A phenylalanine on the N-terminal helix of Hfq, an RNA-binding protein from Alphaproteobacteria, lies in the middle of the site considered here. To one side are the valines and a lysine of the same helix, and to the other runs a β-strand.

Target sequence: MVEKSKNVQDVFLNAIRKEKMTVTVFLVNGVKLQGIVTWFDNFSMLLRRESHVQLVYKHAISTIMPGGPLNLNDSEDDADATSSDAE

The starting design is a 64-residue minibinder with two helices and a long C-terminal loop.

Starting sequence: SPEEEERAFEEAKREAKRILEEGERRGISDVETLRRLLRAMRRVAREHGIPEPHYFFVLAALFQ

Computed backbone of the complex, before any changes:
């Protein structure tokens, strides 16, 4: 229940982070943010737009809209140099 | 319309909860559960005329 939701969230956030996909983050107060997720933990994530980084708390997020298709079905052709391991 | 968007959001929340609960109950992998979520969100958006065929919504249920 809560654990499953968190685990699925991790899969989603890792996918958009590894792809360096621009996303739109909709906050519960109606604000929209746009950028690339560069890091996250259980409570927050960092959203980068150009040279600026914003800390976004997960409890403030209503939804995240990916900017393109997520590559969940391609388990592995050898990745081209499309590395997104910015840890 | 605002009413249509609100109905879509409420339907998407219900679908997300159902899919997460079913995935846990049936032992569906986290990746496959996410695939099901993304398909459902795209379906809900389409049914309500929301014009983002290349994007999908991940509901607040993932971030509760």
């Amino acid at each position: 229940m809560v654990e499953k939701s968190k685990n699925v969230q991790d899969v989603f956030l890792n996918a958009i982070r590894k792809e360096k996909m621009t996303v739109t983050v909709f906050l519960v107060n109606g604000v929209k943010l746009q950028g690339i997720v560069t890091w996250f933990d259980n409570f927050s994530m960092l959203l980068r737009r150009e040279s600026h980084v914003q800390l976004v708390y997960k409890h403030a997020i209503s939804t995240i809209m990916p900017g393109g298709p997520l590559n969940l079905n391609d388990s592995e052709d050898d990745a081209d140099a499309t590395s997104s391991d910015a840890e | 319309s605002p009413e249509e968007e609100e109905r879509a959001f409420e339907e998407a929340k219900r679908e997300a909860k159902r899919i997460l609960e079913e995935g846990e109950r049936r032992g569906i992998s986290d990746v496959e559960t996410l695939r099901r979520l993304l398909r459902a969100m795209r379906r809900v958006a389409r049914e309500h005329g929301i014009p983002e065929p290349h994007y999908f919504f991940v509901l607040a249920a993932l971030f509760q």

Binder Leu34, in the second helix, rests against that phenylalanine, target Phe12, and against target Val8, Val11 and Leu72. The binder's Asp30 forms a salt bridge with target Lys4, while its C-terminal loop makes a backbone hydrogen bond to target Ser62.

All structures and binding effects here are computed rather than measured, and may be mistaken. Each candidate is made from, and compared with, the best design so far, called the template. Residues belong to the binder unless assigned to the target.

## Candidate 1

With D30R, L34A and F57E, the design is predicted to rank far below the template as a binder. Arg30 puts a positive charge where aspartate paired with target Lys4, and Thr33 also loses its hydrogen bond to that lysine. Ala34 no longer reaches target Val8 or Leu72. Both the polar and the hydrophobic losses probably contribute.

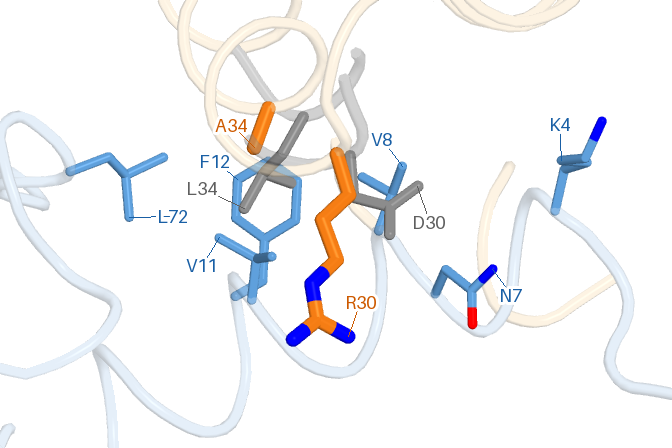
L34A and D30R, with old side chains in gray and new ones in orange, near target Lys4, Val8, Phe12 and Leu72 in blue. Here and below, any dashes link polar atoms that lie close in one sampled model; only those that persist from model to model count as bonds in the text.

## Candidate 2

The combination of L20V, R35P and F57M appears highly detrimental to predicted binding. No reliable complex emerges, so the explanation rests on the template, where Leu20 touches target Ser5 and Val8, and Arg35 hydrogen-bonds to the backbone of target Leu72. Proline cannot donate that bond and may also distort the second helix.

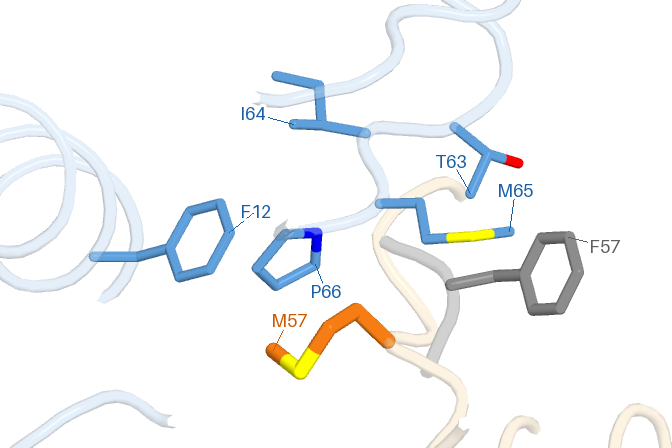
F57M near target Phe12, Thr63, Ile64 and Met65.

## Candidate 3

Introduced into the binder, L20W, F57Y and V58S give a computed affinity that is severely compromised. The binder cannot be placed with confidence. Phe57 and Val58 only graze the target in the template, so one suspect is tryptophan, which may be too bulky for leucine's place against target Ser5 and Val8.

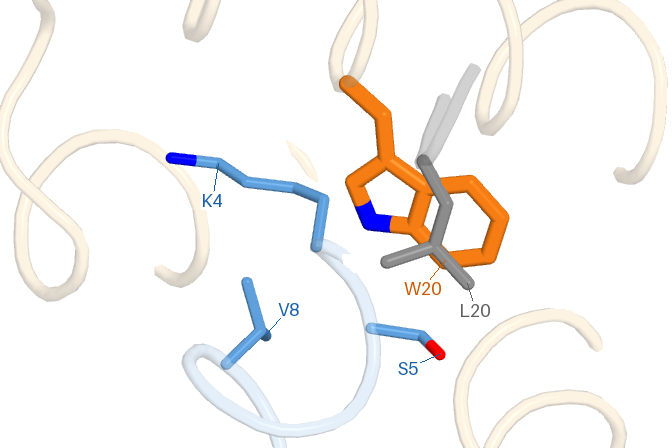
L20W beside target Lys4, Ser5 and Val8.

## Candidate 4

For this binder, D30V and T33E are predicted to hinder binding greatly. In the template, both positions make polar contacts with target Lys4. Valine cannot form the salt bridge, and glutamate may be too long for threonine's position, although the modelled complex is too uncertain to confirm either effect.

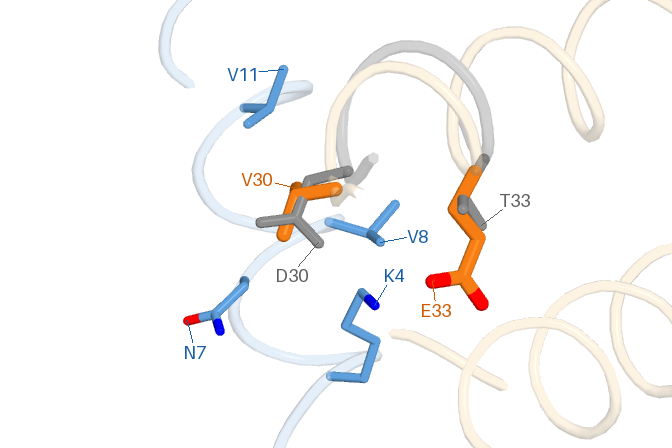
D30V and T33E near target Lys4, Asn7 and Val8.

## Candidate 5

For D30N and Y55R, the model expects binding to rise. Asn30 trades the salt bridge for a hydrogen bond to target Lys4 and adds contact with target Val8, suggesting that a negative charge is dispensable here. Arg55 lies along target Met65 and Gly67, as tyrosine did, and also donates a hydrogen bond to the backbone of target Pro66.

Further along the loop, new backbone hydrogen bonds join Phe57 to target Ile64 and Leu59 to target Ser62. Arginine may help align the loop with the strand, but the two substitutions cannot be credited separately. Both pass into the new template.

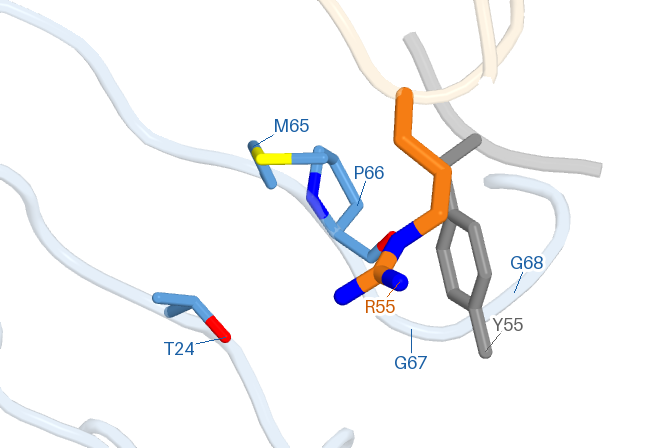
Y55R beside target Met65, Pro66 and Gly67.

## Candidate 6

The prediction for A12M, G23A and A61P is that binding is sharply down. None of these positions has much contact with the target, before or after. Yet Arg55 and Phe57 lose their hydrogen bonds to it, which suggests an indirect effect, perhaps proline restricting the shape of the loop.

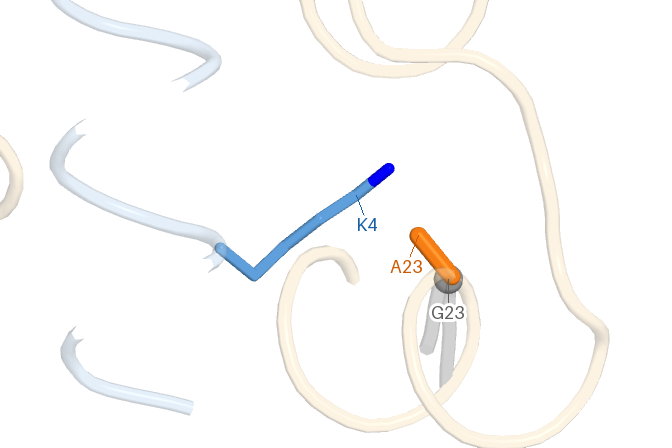
G23A near target Lys4.

## Candidate 7

Carrying L34I, R55S and F57S, the binder is expected to rank well below the template. Its placement on the target is unresolved. Serine is probably too short to replace either Arg55 at target Pro66 or Phe57 against target Phe12, and β-branched isoleucine may fit the helix less well than leucine.

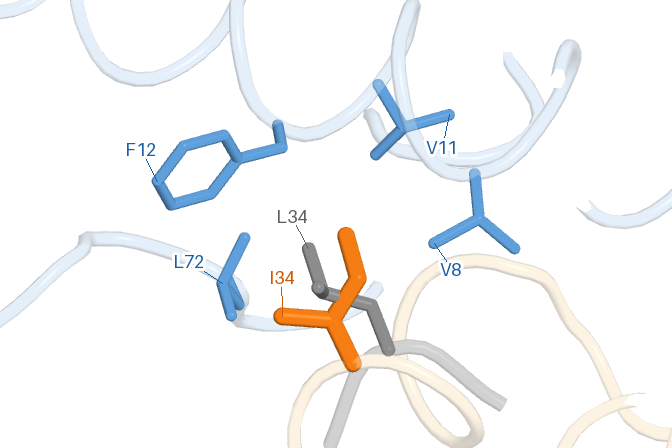
L34I among target Val8, Val11, Phe12 and Leu72.

## Candidate 8

F56Y and F57W appear detrimental to modelled binding. Tyr56 gains contacts with target Thr63 and Met65, but Trp57 keeps neither the packing against target Phe12 nor the backbone bond to target Ile64. Leu59 also loses its bond to target Ser62. The larger rings may disturb the loop's alignment with the strand.

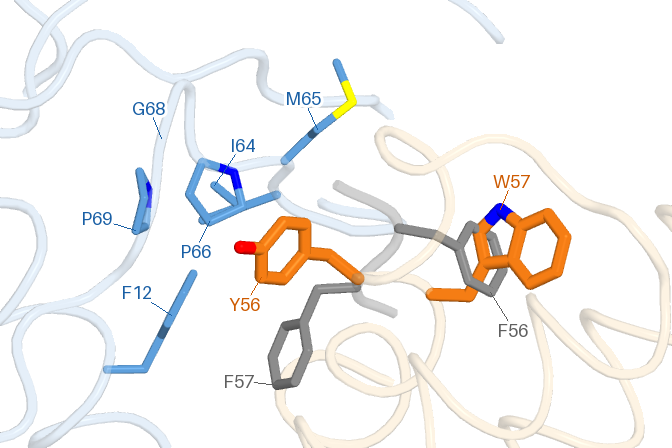
F56Y and F57W near target Phe12, Ile64 and Met65.

## Candidate 9

Together, L34Y and L62A give a much weaker predicted affinity. Tyr34 stays on the target helix but loses target Leu72, while Ala62 gives up leucine's packing against target Val8 and Gln9. The binder shifts and backbone bonds to the strand break, plausibly because one side chain is too large and the other too small.

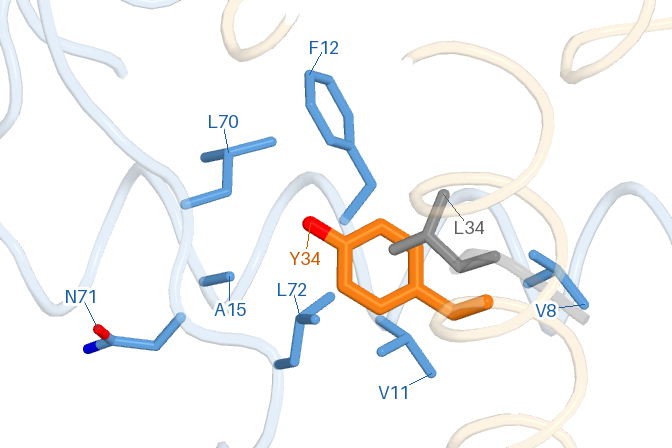
L34Y among target Val8, Val11, Phe12 and Leu72.

## Candidate 10

In this binder, F57L, V58T and L62H strongly hinder computed binding. Leu57 loses steady contact, and the more polar His62 lacks leucine's packing against target Val8 and Gln9. The binder moves, and Arg55 no longer bonds to target Pro66. Thr58 reaches target Ile64 and Met65, apparently without making up the loss.

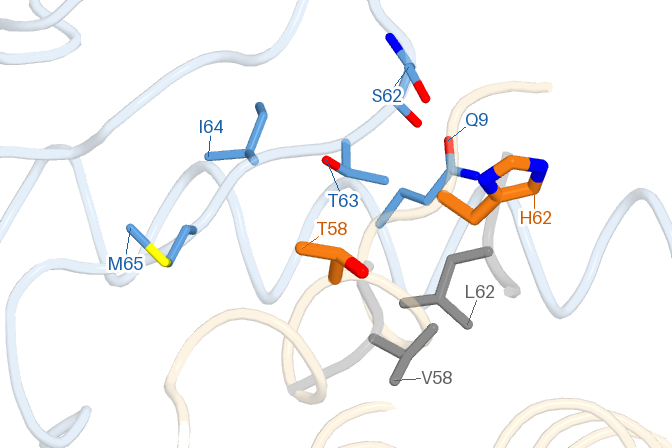
L62H and V58T near target Gln9, Thr63, Ile64 and Met65, with the old binder overlaid on the new pose.

## Candidate 11

For L34F and F63L, binding is expected to fall steeply. Like tyrosine before it, Phe34 keeps the target helix but loses target Leu72, hinting that a ring fits poorly here. Leu63 gives up the contacts with target Gln9 and Lys58, so either substitution could be responsible.

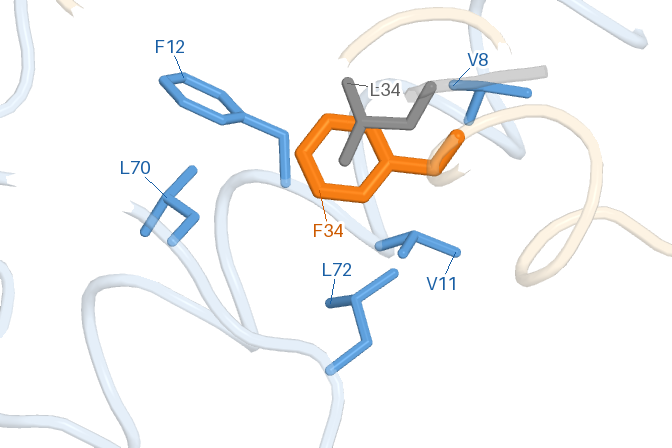
L34F among target Val8, Val11, Phe12 and Leu72.

## Candidate 12

The call for L20Q, V31L and A61S is a large drop in predicted binding. Polar Gln20 leaves the surface that leucine covered on target Lys4, Ser5 and Val8. Leu31 gains a hold on target Leu72, but the binder is displaced, and Ile28 and Asn30 lose their hydrogen bonds to target Lys4. Leu20 may help keep those bonds in position.

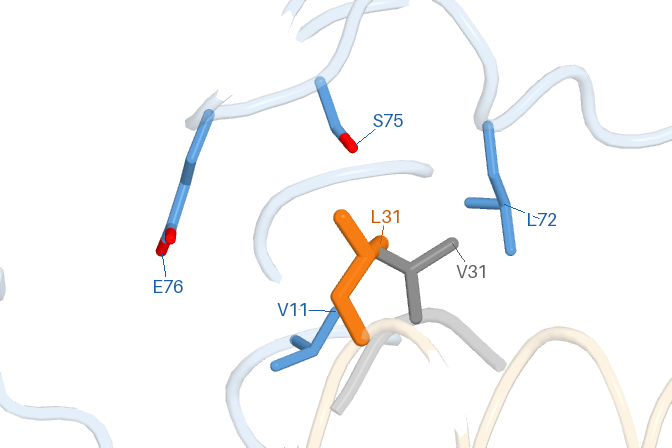
V31L near target Val11 and Leu72.

## Candidate 13

With E52A and F57I, the binder is predicted to rank below the template. Ala52 loses only a glancing contact with target Met65. Ile57 touches target Pro66 but gives up target Phe12 and the backbone bond to target Ile64, which seems the likelier cause.

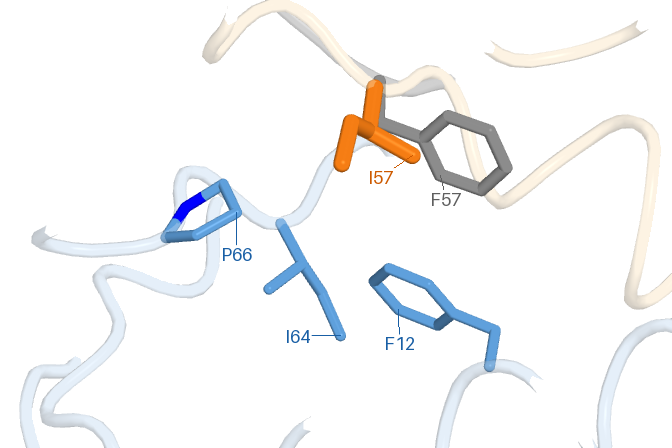
F57I near target Phe12, Ile64 and Pro66.

## Candidate 14

L34E and L37F appear very damaging to computed binding. No dependable arrangement of the two proteins is found. In the template's geometry, glutamate would bury a charge among target Val8, Val11, Phe12 and Leu72, which is probably costly. Phe37 may add crowding near target Val8.

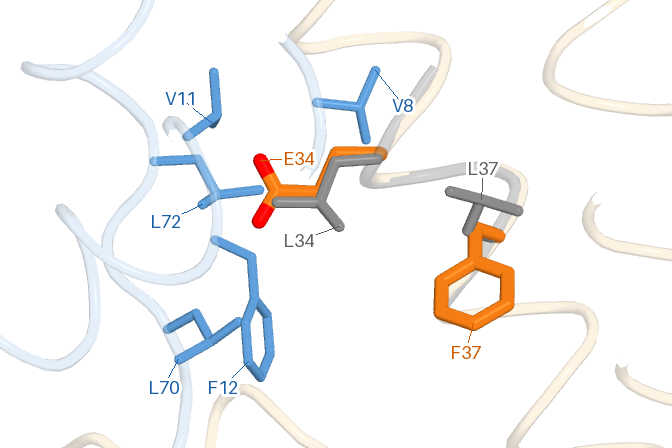
L34E and L37F near target Val8, Phe12 and Leu72, with the candidate overlaid on the template's pose.

## Candidate 15

Introducing T33E and L37M leaves the predicted affinity greatly reduced. The binder again has no well-defined position. In the template, Leu37 only brushes target Val8, whereas Thr33 sits against it and hydrogen-bonds to target Lys4. Both candidates containing T33E fare poorly, suggesting that this position suits a compact side chain.

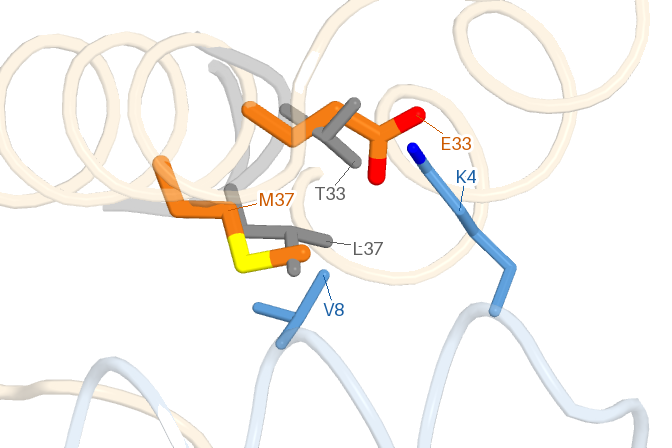
T33E and L37M beside target Lys4 and Val8.

## Candidate 16

For this binder, V31M and R55M are expected to hinder binding severely. Met31 settles against target Val11 and Leu72, but Met55, whose side chain has no hydrogen-bond donor, loses arginine's contacts with target Met65, Pro66 and Gly67. The binder shifts and Phe57 leaves target Phe12, consistent with the loop losing an anchor.

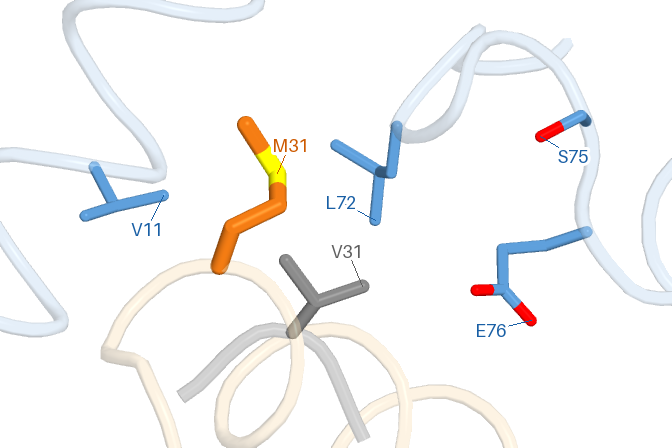
V31M near target Val11 and Leu72.

## Candidate 17

For R55M and F57L, the model expects binding to fall a long way. Neither new residue holds steady contact with the target, and Leu59 loses its packing against target Ile61 and Ile64 and its backbone bond to target Ser62. The contacts along this loop seem to depend on one another.

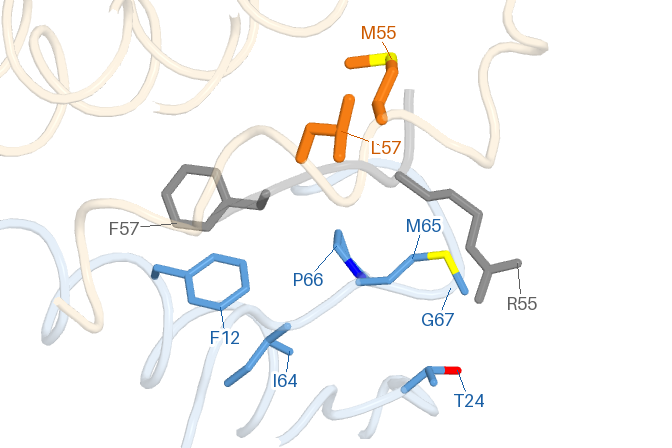
R55M and F57L near target Phe12, Ile64, Met65 and Pro66.

## Candidate 18

The prediction for E21W and L59R puts binding far down. Trp21 loosens a contact with target Met1. Arg59 abandons leucine's place among target Phe12, Ile61 and Ile64 for target Thr63, and Phe57 and Ala60 lose their backbone bonds to the strand. That hydrophobic recess probably cannot accommodate a charge.

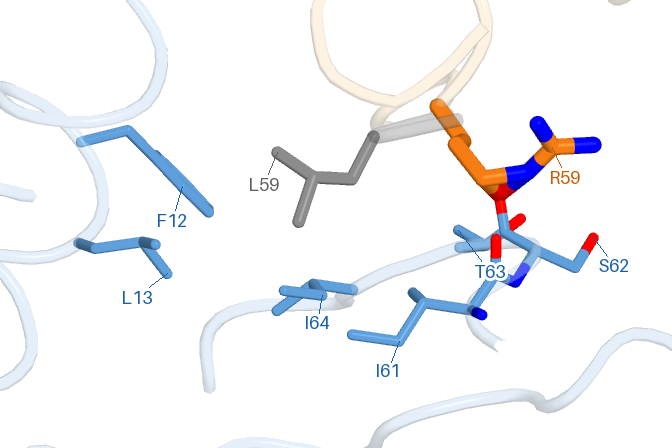
L59R near target Phe12, Ile61, Thr63 and Ile64.

## Candidate 19

With E24D, V31A and L59F, the design is predicted to rank above the template as a binder. Asp24 keeps the hydrogen bond to the backbone of target Met1, and Ala31 remains peripheral. Phe59 retains leucine's contacts and extends them to target Gln9, Leu13 and Lys58. Better filling of the recess between helix and strand is the likeliest explanation, although L59F is not tested alone. All three substitutions are kept.

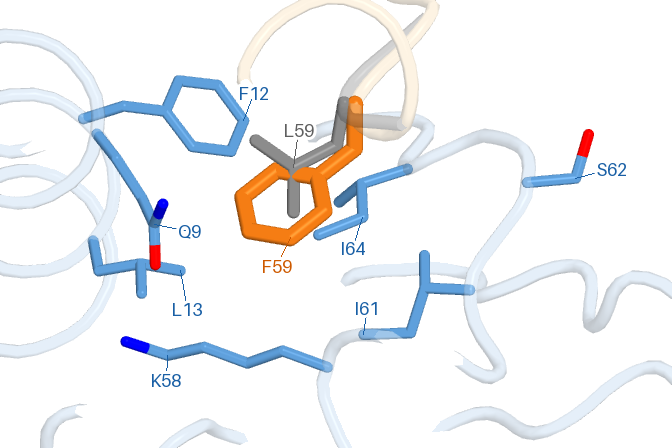
L59F among target Gln9, Phe12, Leu13, Lys58, Ile61 and Ile64.

## The resulting design

Candidate 19 is the best design overall. It carries E24D, D30N, V31A, Y55R and L59F, has a confidently modelled interface, and is predicted to bind far better than the starting design.

Final sequence: SPEEEERAFEEAKREAKRILEEGDRRGISNAETLRRLLRAMRRVAREHGIPEPHRFFVFAALFQ

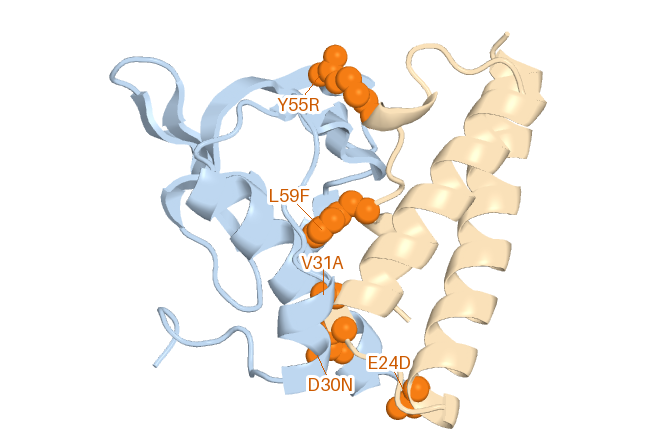
The final complex, with the target in pale blue, the binder in pale orange and the side chains that differ from the start as orange spheres.

Because every candidate combines substitutions, the preferences at single positions are inferences. The predictions favor a loop that pairs with the target strand, with the backbones of binder residues 57, 59 and 60 bonding to target Ile64 and Ser62. They favor a large hydrophobic side chain, phenylalanine, at 59, another phenylalanine at 57 against target Phe12, and arginine at 55 to reach the backbone of target Pro66. Along the target helix, they favor leucines at 20, 34 and 62 around target Val8, and compact polar residues, Asn30 and Thr33, beside target Lys4.

The predictions disfavor charge at 34 or 59, smaller, β-branched or aromatic replacements for Leu34, glutamate at 33, and proline at 35 or 61. Every candidate that replaces Phe57 or Arg55 also ranks lower. New contacts appear to help most when they leave both the strand pairing and the hydrophobic packing intact.